User: The target is the regulatory protein ArsR.

Target sequence: MSSESKQDAVFKALANGKRRQMLDAIKDAPLTTGALCERFGEMDRCTVMQHLKVLEEAELIVARREGRERWNHLNALPIQAIHDRWISQYAGHAMNVLSALKGDLED

Starting nanobody, numbered sequentially along the chain: EVQLVESGGGLVQAGGSLRLSCAASGSISNIEIVGWYRQAPGKQRVVVASITSNGSKSYSNSVKGRFTISRDNAKNTVYLQMNSLKPEDTAVYYCWLEDYYGKDYWGQGTQVTVSS

The structures and every change in binding discussed here are model predictions, with no experimental measurement behind them.

What does E98M, in the nanobody's CDR3, do?

Model: Predicted affinity is far lower. The binder's E98 hydrogen-bonds to the target's N16 and H51 and lies against K18, forming a salt bridge with it. Methionine has similar reach but no carboxylate to make those polar bonds, which probably explains why the mutant cannot be placed reliably on the target. The starting sequence remains the working design.

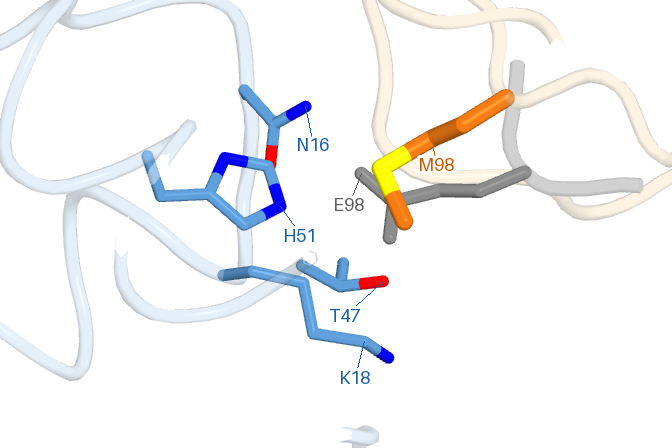
E98M beside the target's N16, K18, T47 and H51, with the old side chain in gray, the new one in orange and target residues in blue. Throughout, dashed lines are the polar contacts of just the one model drawn; some don't hold up in repeat predictions, and the text doesn't count them.

User: What about N54G in CDR2?

Model: Predicted binding is essentially unchanged. The binder's N54 only grazes the target's Q50 and K53, and glycine makes no lasting contact. The asparagine seems to contribute little, but removing it gains nothing, so it stays.

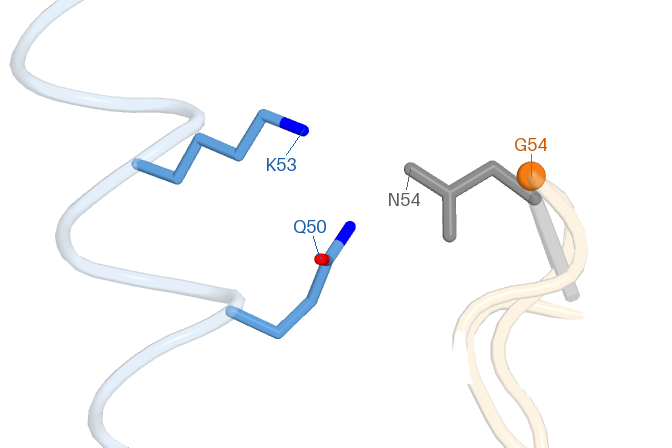
N54G with the target's Q50 and K53.

User: How does S56R, in the same loop, fare?

Model: This mutant is predicted to bind better, and it becomes the working design. The contacts do not explain the gain: neither serine nor arginine touches the target consistently here, and the binder's S50 even loses its hydrogen bond to the target's D44.

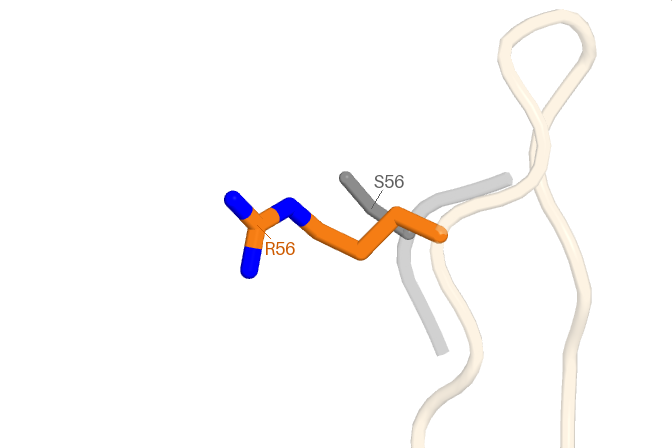
S56R, with no target residue near enough to be drawn.

User: And I33Q in CDR1?

Model: It is a poorer predicted binder, so I33 stays. The isoleucine lightly touches the target's T47, while glutamine brushes T47, Q50 and H51 without a steady hydrogen bond to any of them. Over in CDR3, the backbone of the binder's Y100 loses its hydrogen bond to the target's N16. A longer, polar side chain may fit this spot less well and unsettle the neighboring loop.

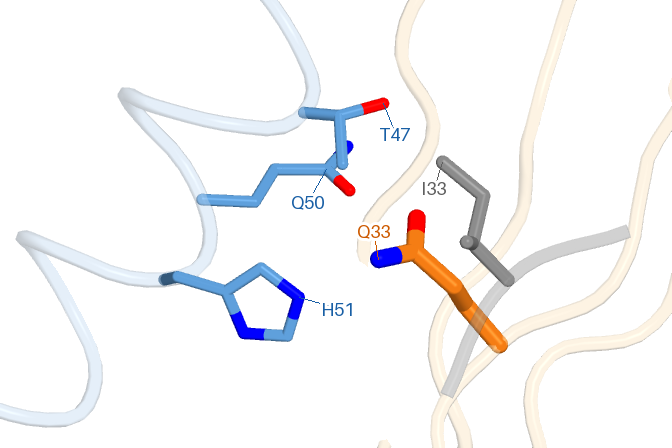
I33Q with the target's T47, Q50 and H51.

User: What happens with G102T in CDR3?

Model: Predicted binding is sharply reduced, and the mutation is dropped. The binder's G102 sits just within reach of the target's N16, G17 and K18, and with threonine there the model finds no dependable binding position. Glycine takes up minimal room and allows backbone angles that a branched residue resists. Either property could be what lets CDR3 lie so close to the target.

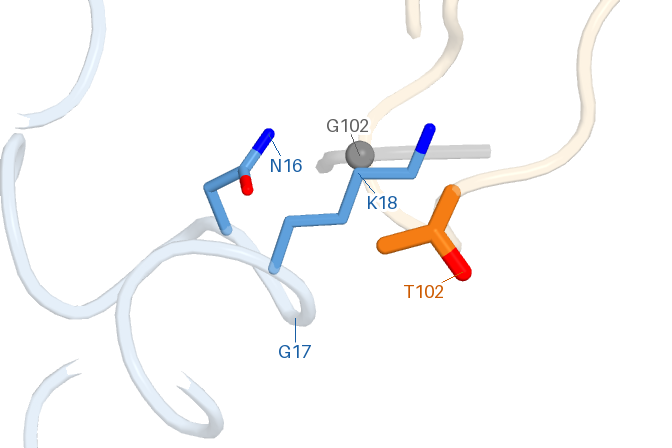
G102T with the target's N16, G17 and K18.

User: What does D104S, further along that loop, do?

Model: The mutant is predicted to bind much worse. The binder's D104 forms a salt bridge with the target's K18, the same lysine that E98 engages. Serine removes that negative charge, and the arrangement of the complex becomes uncertain. This suggests that E98 alone is not enough to hold the lysine, and the working design keeps D104.

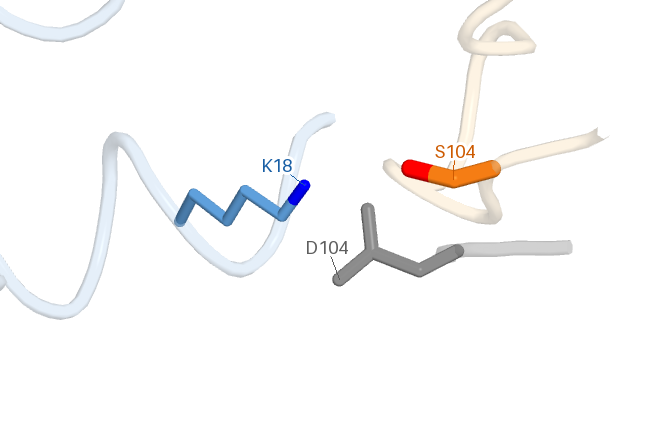
D104S with the target's K18.

User: How about E98A?

Model: Predicted affinity falls steeply. Alanine can reproduce neither the glutamate's hydrogen bonds to the target's N16 and H51 nor its salt bridge with K18, and no convincing complex emerges. Since a small side chain fares badly just as methionine does, the likely cause is the missing carboxylate rather than crowding. E98 stays.

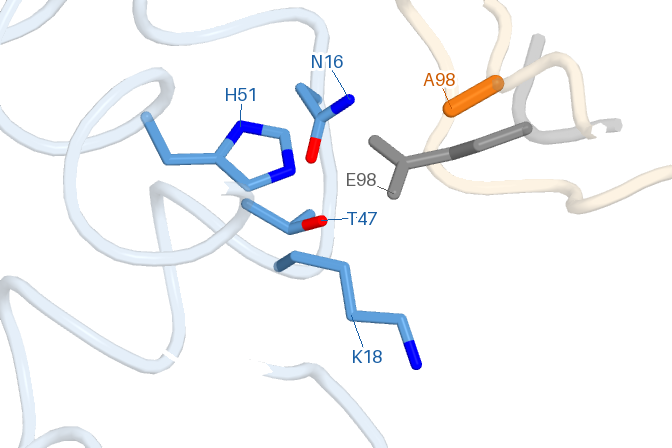
E98A with the target's N16, K18, T47 and H51.

User: What is the effect of T52F in CDR2?

Model: Predicted binding is improved, and F52 joins R56 in the working design. Both threonine and phenylalanine rest against the target's Q50, so the partner is the same. The broad aromatic ring may cover more of that helix surface than the short threonine can, though the contacts alone do not establish this.

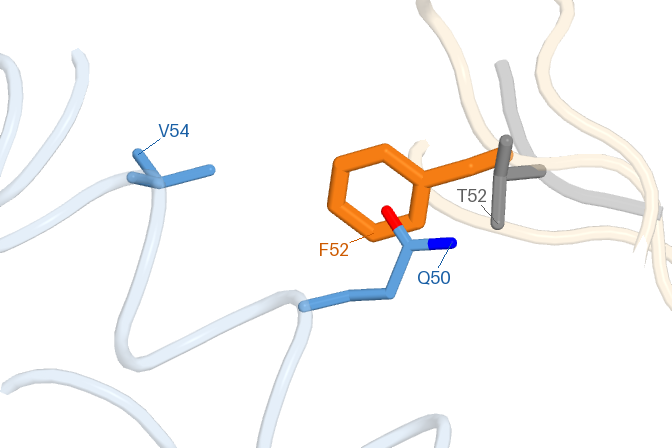
T52F with the target's Q50 and V54.

User: And S58N, also in CDR2?

Model: Predicted affinity is about the same. The binder's S58 only skims the target's C46 in the working design, whereas the larger asparagine settles against it. That closer contact brings no clear benefit, so serine is retained.

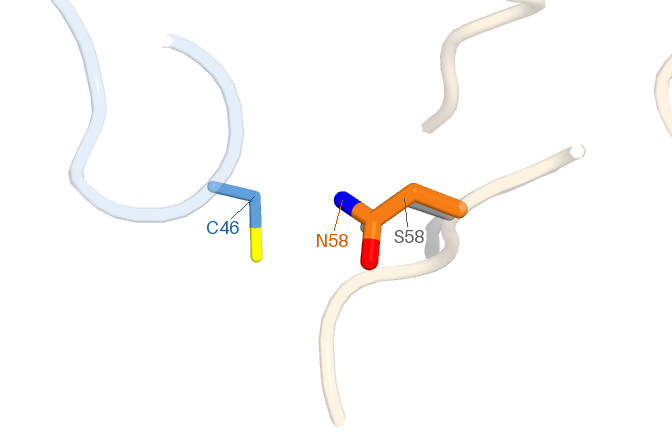
S58N with the target's C46.

User: What does E98L do?

Model: It makes a far poorer predicted binder, whose position on the target is left unresolved. Leucine offers hydrophobic bulk where the glutamate bonds to the target's N16, K18 and H51. Methionine, alanine and leucine differ in size and shape, yet all take away the charge and the hydrogen-bonding oxygens, which points to a need for polar chemistry at this site. The mutation is not kept.

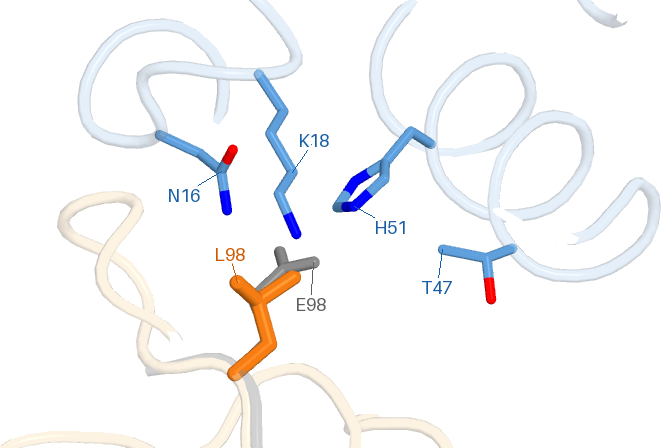
E98L, laid onto the earlier design's pose, with the target's N16, K18, T47 and H51.

User: How does N54D in CDR2 turn out?

Model: There is no real change in predicted binding. The binder's N54 has only a glancing contact with the target's Q50, while aspartate forms a salt bridge with K53. Charge pairs at the edge of an interface often gain little, because water already solvates both partners well, and that may apply here. Asparagine, glycine and aspartate look interchangeable, and N54 stays.

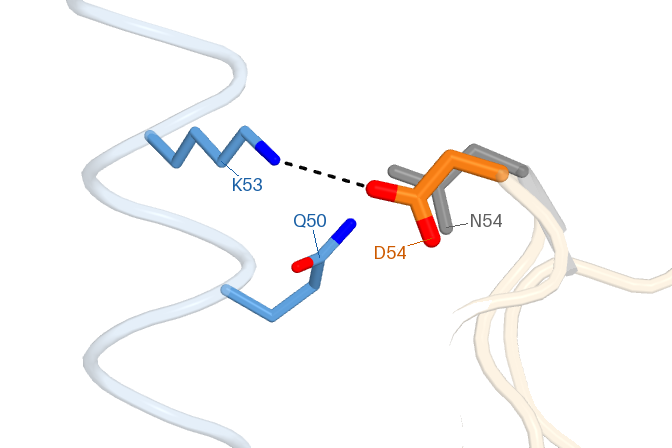
N54D with the target's Q50 and K53.

User: What about R56Y?

Model: The mutant is predicted to bind about as well as the working design, which keeps R56. The arginine now brushes the target's Q50, and tyrosine lies more fully against it. The binder's F52 also gains contact with the target's T47, but framework residue Y37 loses a hydrogen bond to the target's D44, so gains and losses may cancel. Since tyrosine does as well as arginine, a positive charge does not appear essential here.

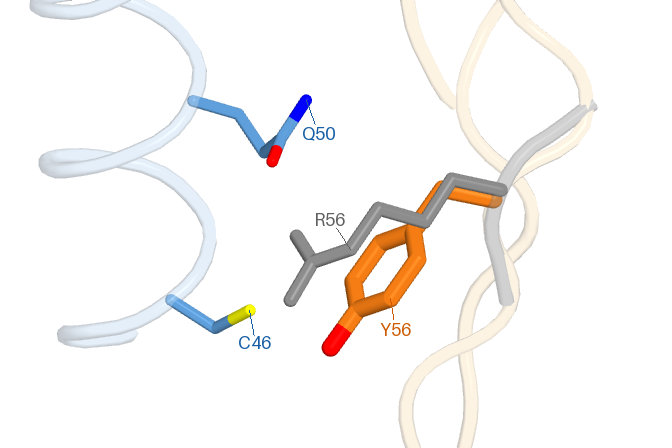
R56Y with the target's C46 and Q50.

User: What comes of Y100L in CDR3?

Model: Predicted affinity is higher, and L100 is carried into the working design. The binder's Y100 leans on the target's K12 and A15, and its backbone hydrogen-bonds to N16. Leucine gives up the contacts with K12 and A15 but keeps the backbone bond, while the binder's E32 in CDR1 gains a hydrogen bond to N16. Removing the bulky ring may let the loops settle more favorably around that asparagine.

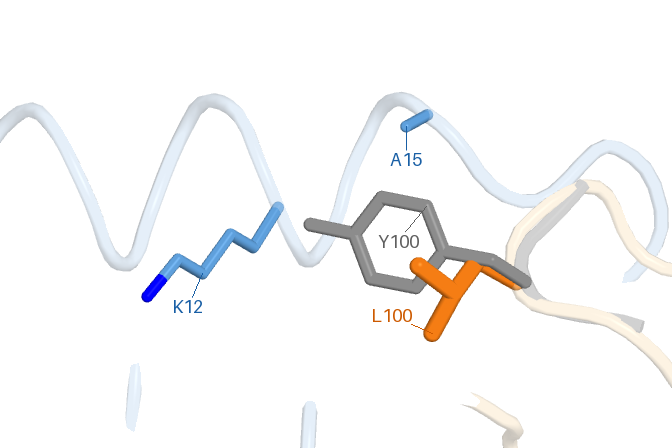
Y100L with the target's K12 and A15.

User: What does D104S do now that F52 and L100 are present?

Model: Predicted binding is again greatly reduced. This time the mutant can be placed on the target, and the serine hydrogen-bonds to the target's K18 where aspartate makes a salt bridge. A neutral bond to the same lysine is apparently a poor substitute for the charge pair. D104 is retained.

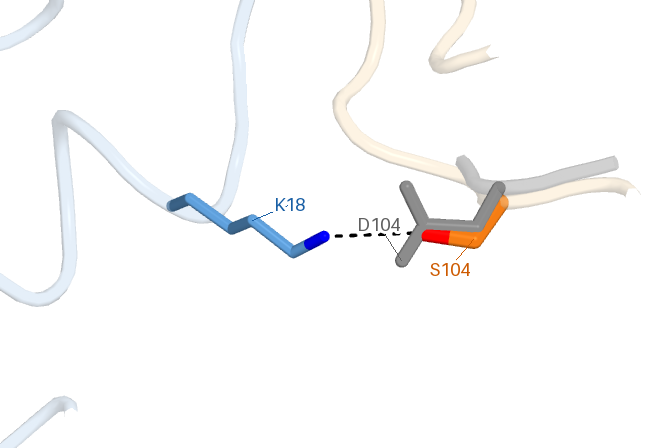
D104S with the target's K18.

User: And L100Q?

Model: This leaves predicted affinity roughly where it is, so L100 stays. Glutamine, like leucine, holds the target's N16 through a backbone hydrogen bond. With a polar and a hydrophobic side chain performing alike, the earlier gain probably owes more to removing tyrosine than to anything particular about leucine.

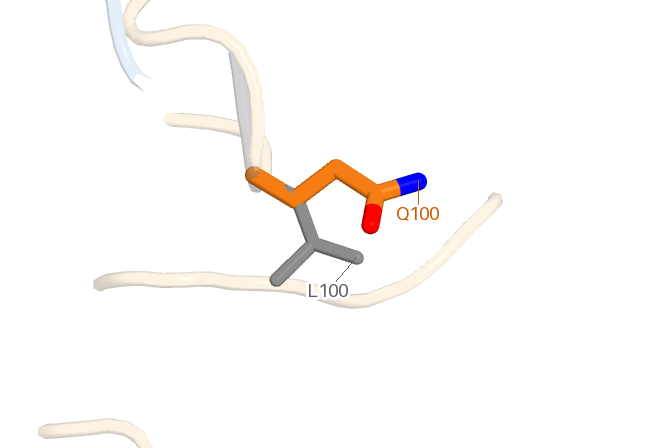
L100Q, with no target residue near enough to be drawn.

User: How does Y101L, next door, compare?

Model: Predicted binding is effectively unchanged, and Y101 is kept. Tyrosine and leucine both sit against the target's A15, and both make a backbone-to-backbone hydrogen bond with G17. The aromatic ring and its hydroxyl seem dispensable when another hydrophobic side chain can cover the alanine.

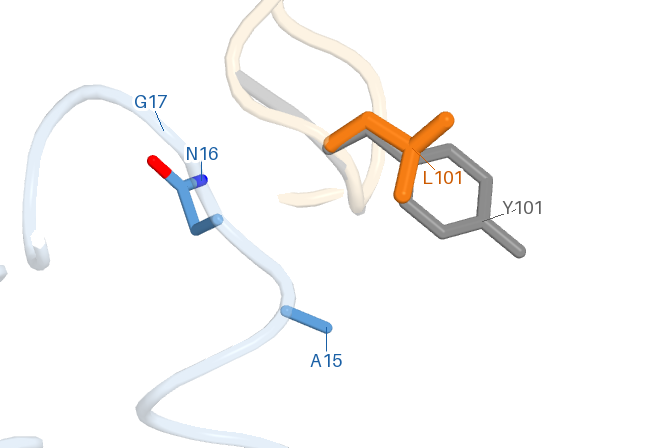
Y101L with the target's A15, N16 and G17.

User: Which design is best overall?

Model: The working design carrying T52F+S56R+Y100L. It is predicted to bind far better than the starting nanobody, and its interface is modelled with confidence.

Final sequence: EVQLVESGGGLVQAGGSLRLSCAASGSISNIEIVGWYRQAPGKQRVVVASIFSNGRKSYSNSVKGRFTISRDNAKNTVYLQMNSLKPEDTAVYYCWLEDLYGKDYWGQGTQVTVSS

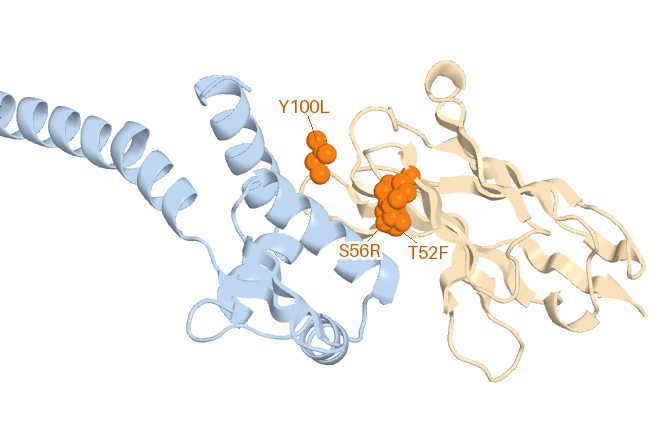
The whole final complex, with the target in pale blue, the binder in pale orange and the side chains that differ from the start as orange spheres.

User: What does this target want from a binder?

Model: Above all, the predictions favor acidic side chains around the target's K18. The binder's E98 and D104 both form salt bridges with it, and E98 also hydrogen-bonds to the target's N16 and H51. CDR3 runs close along the target's A15 to G17, with backbone hydrogen bonds from binder positions 100 and 101 and glycine favored over threonine at 102. Leucine or glutamine suits position 100, where tyrosine does less well, and either tyrosine or leucine serves at 101.

On the helix carrying the target's C46, T47 and Q50, the predictions favor hydrophobic cover from the binder's I33 and F52, with the phenylalanine meeting both C46 and Q50 in the final model. A large residue, arginine or tyrosine, suits binder position 56, and the arginine ends up hydrogen-bonded to Q50. The binder's E32 pairs with the target's R19 and bonds to N16, while framework residues Y37 and V47 meet the target's D44, though these positions are untested by mutation.

The changes to avoid are those that remove the charge at binder position 98 or 104, put threonine at 102, or put glutamine at 33. Positions 54 and 58 tolerate the substitutions tried, but added contacts there, even a salt bridge, bring no clear gain in predicted affinity.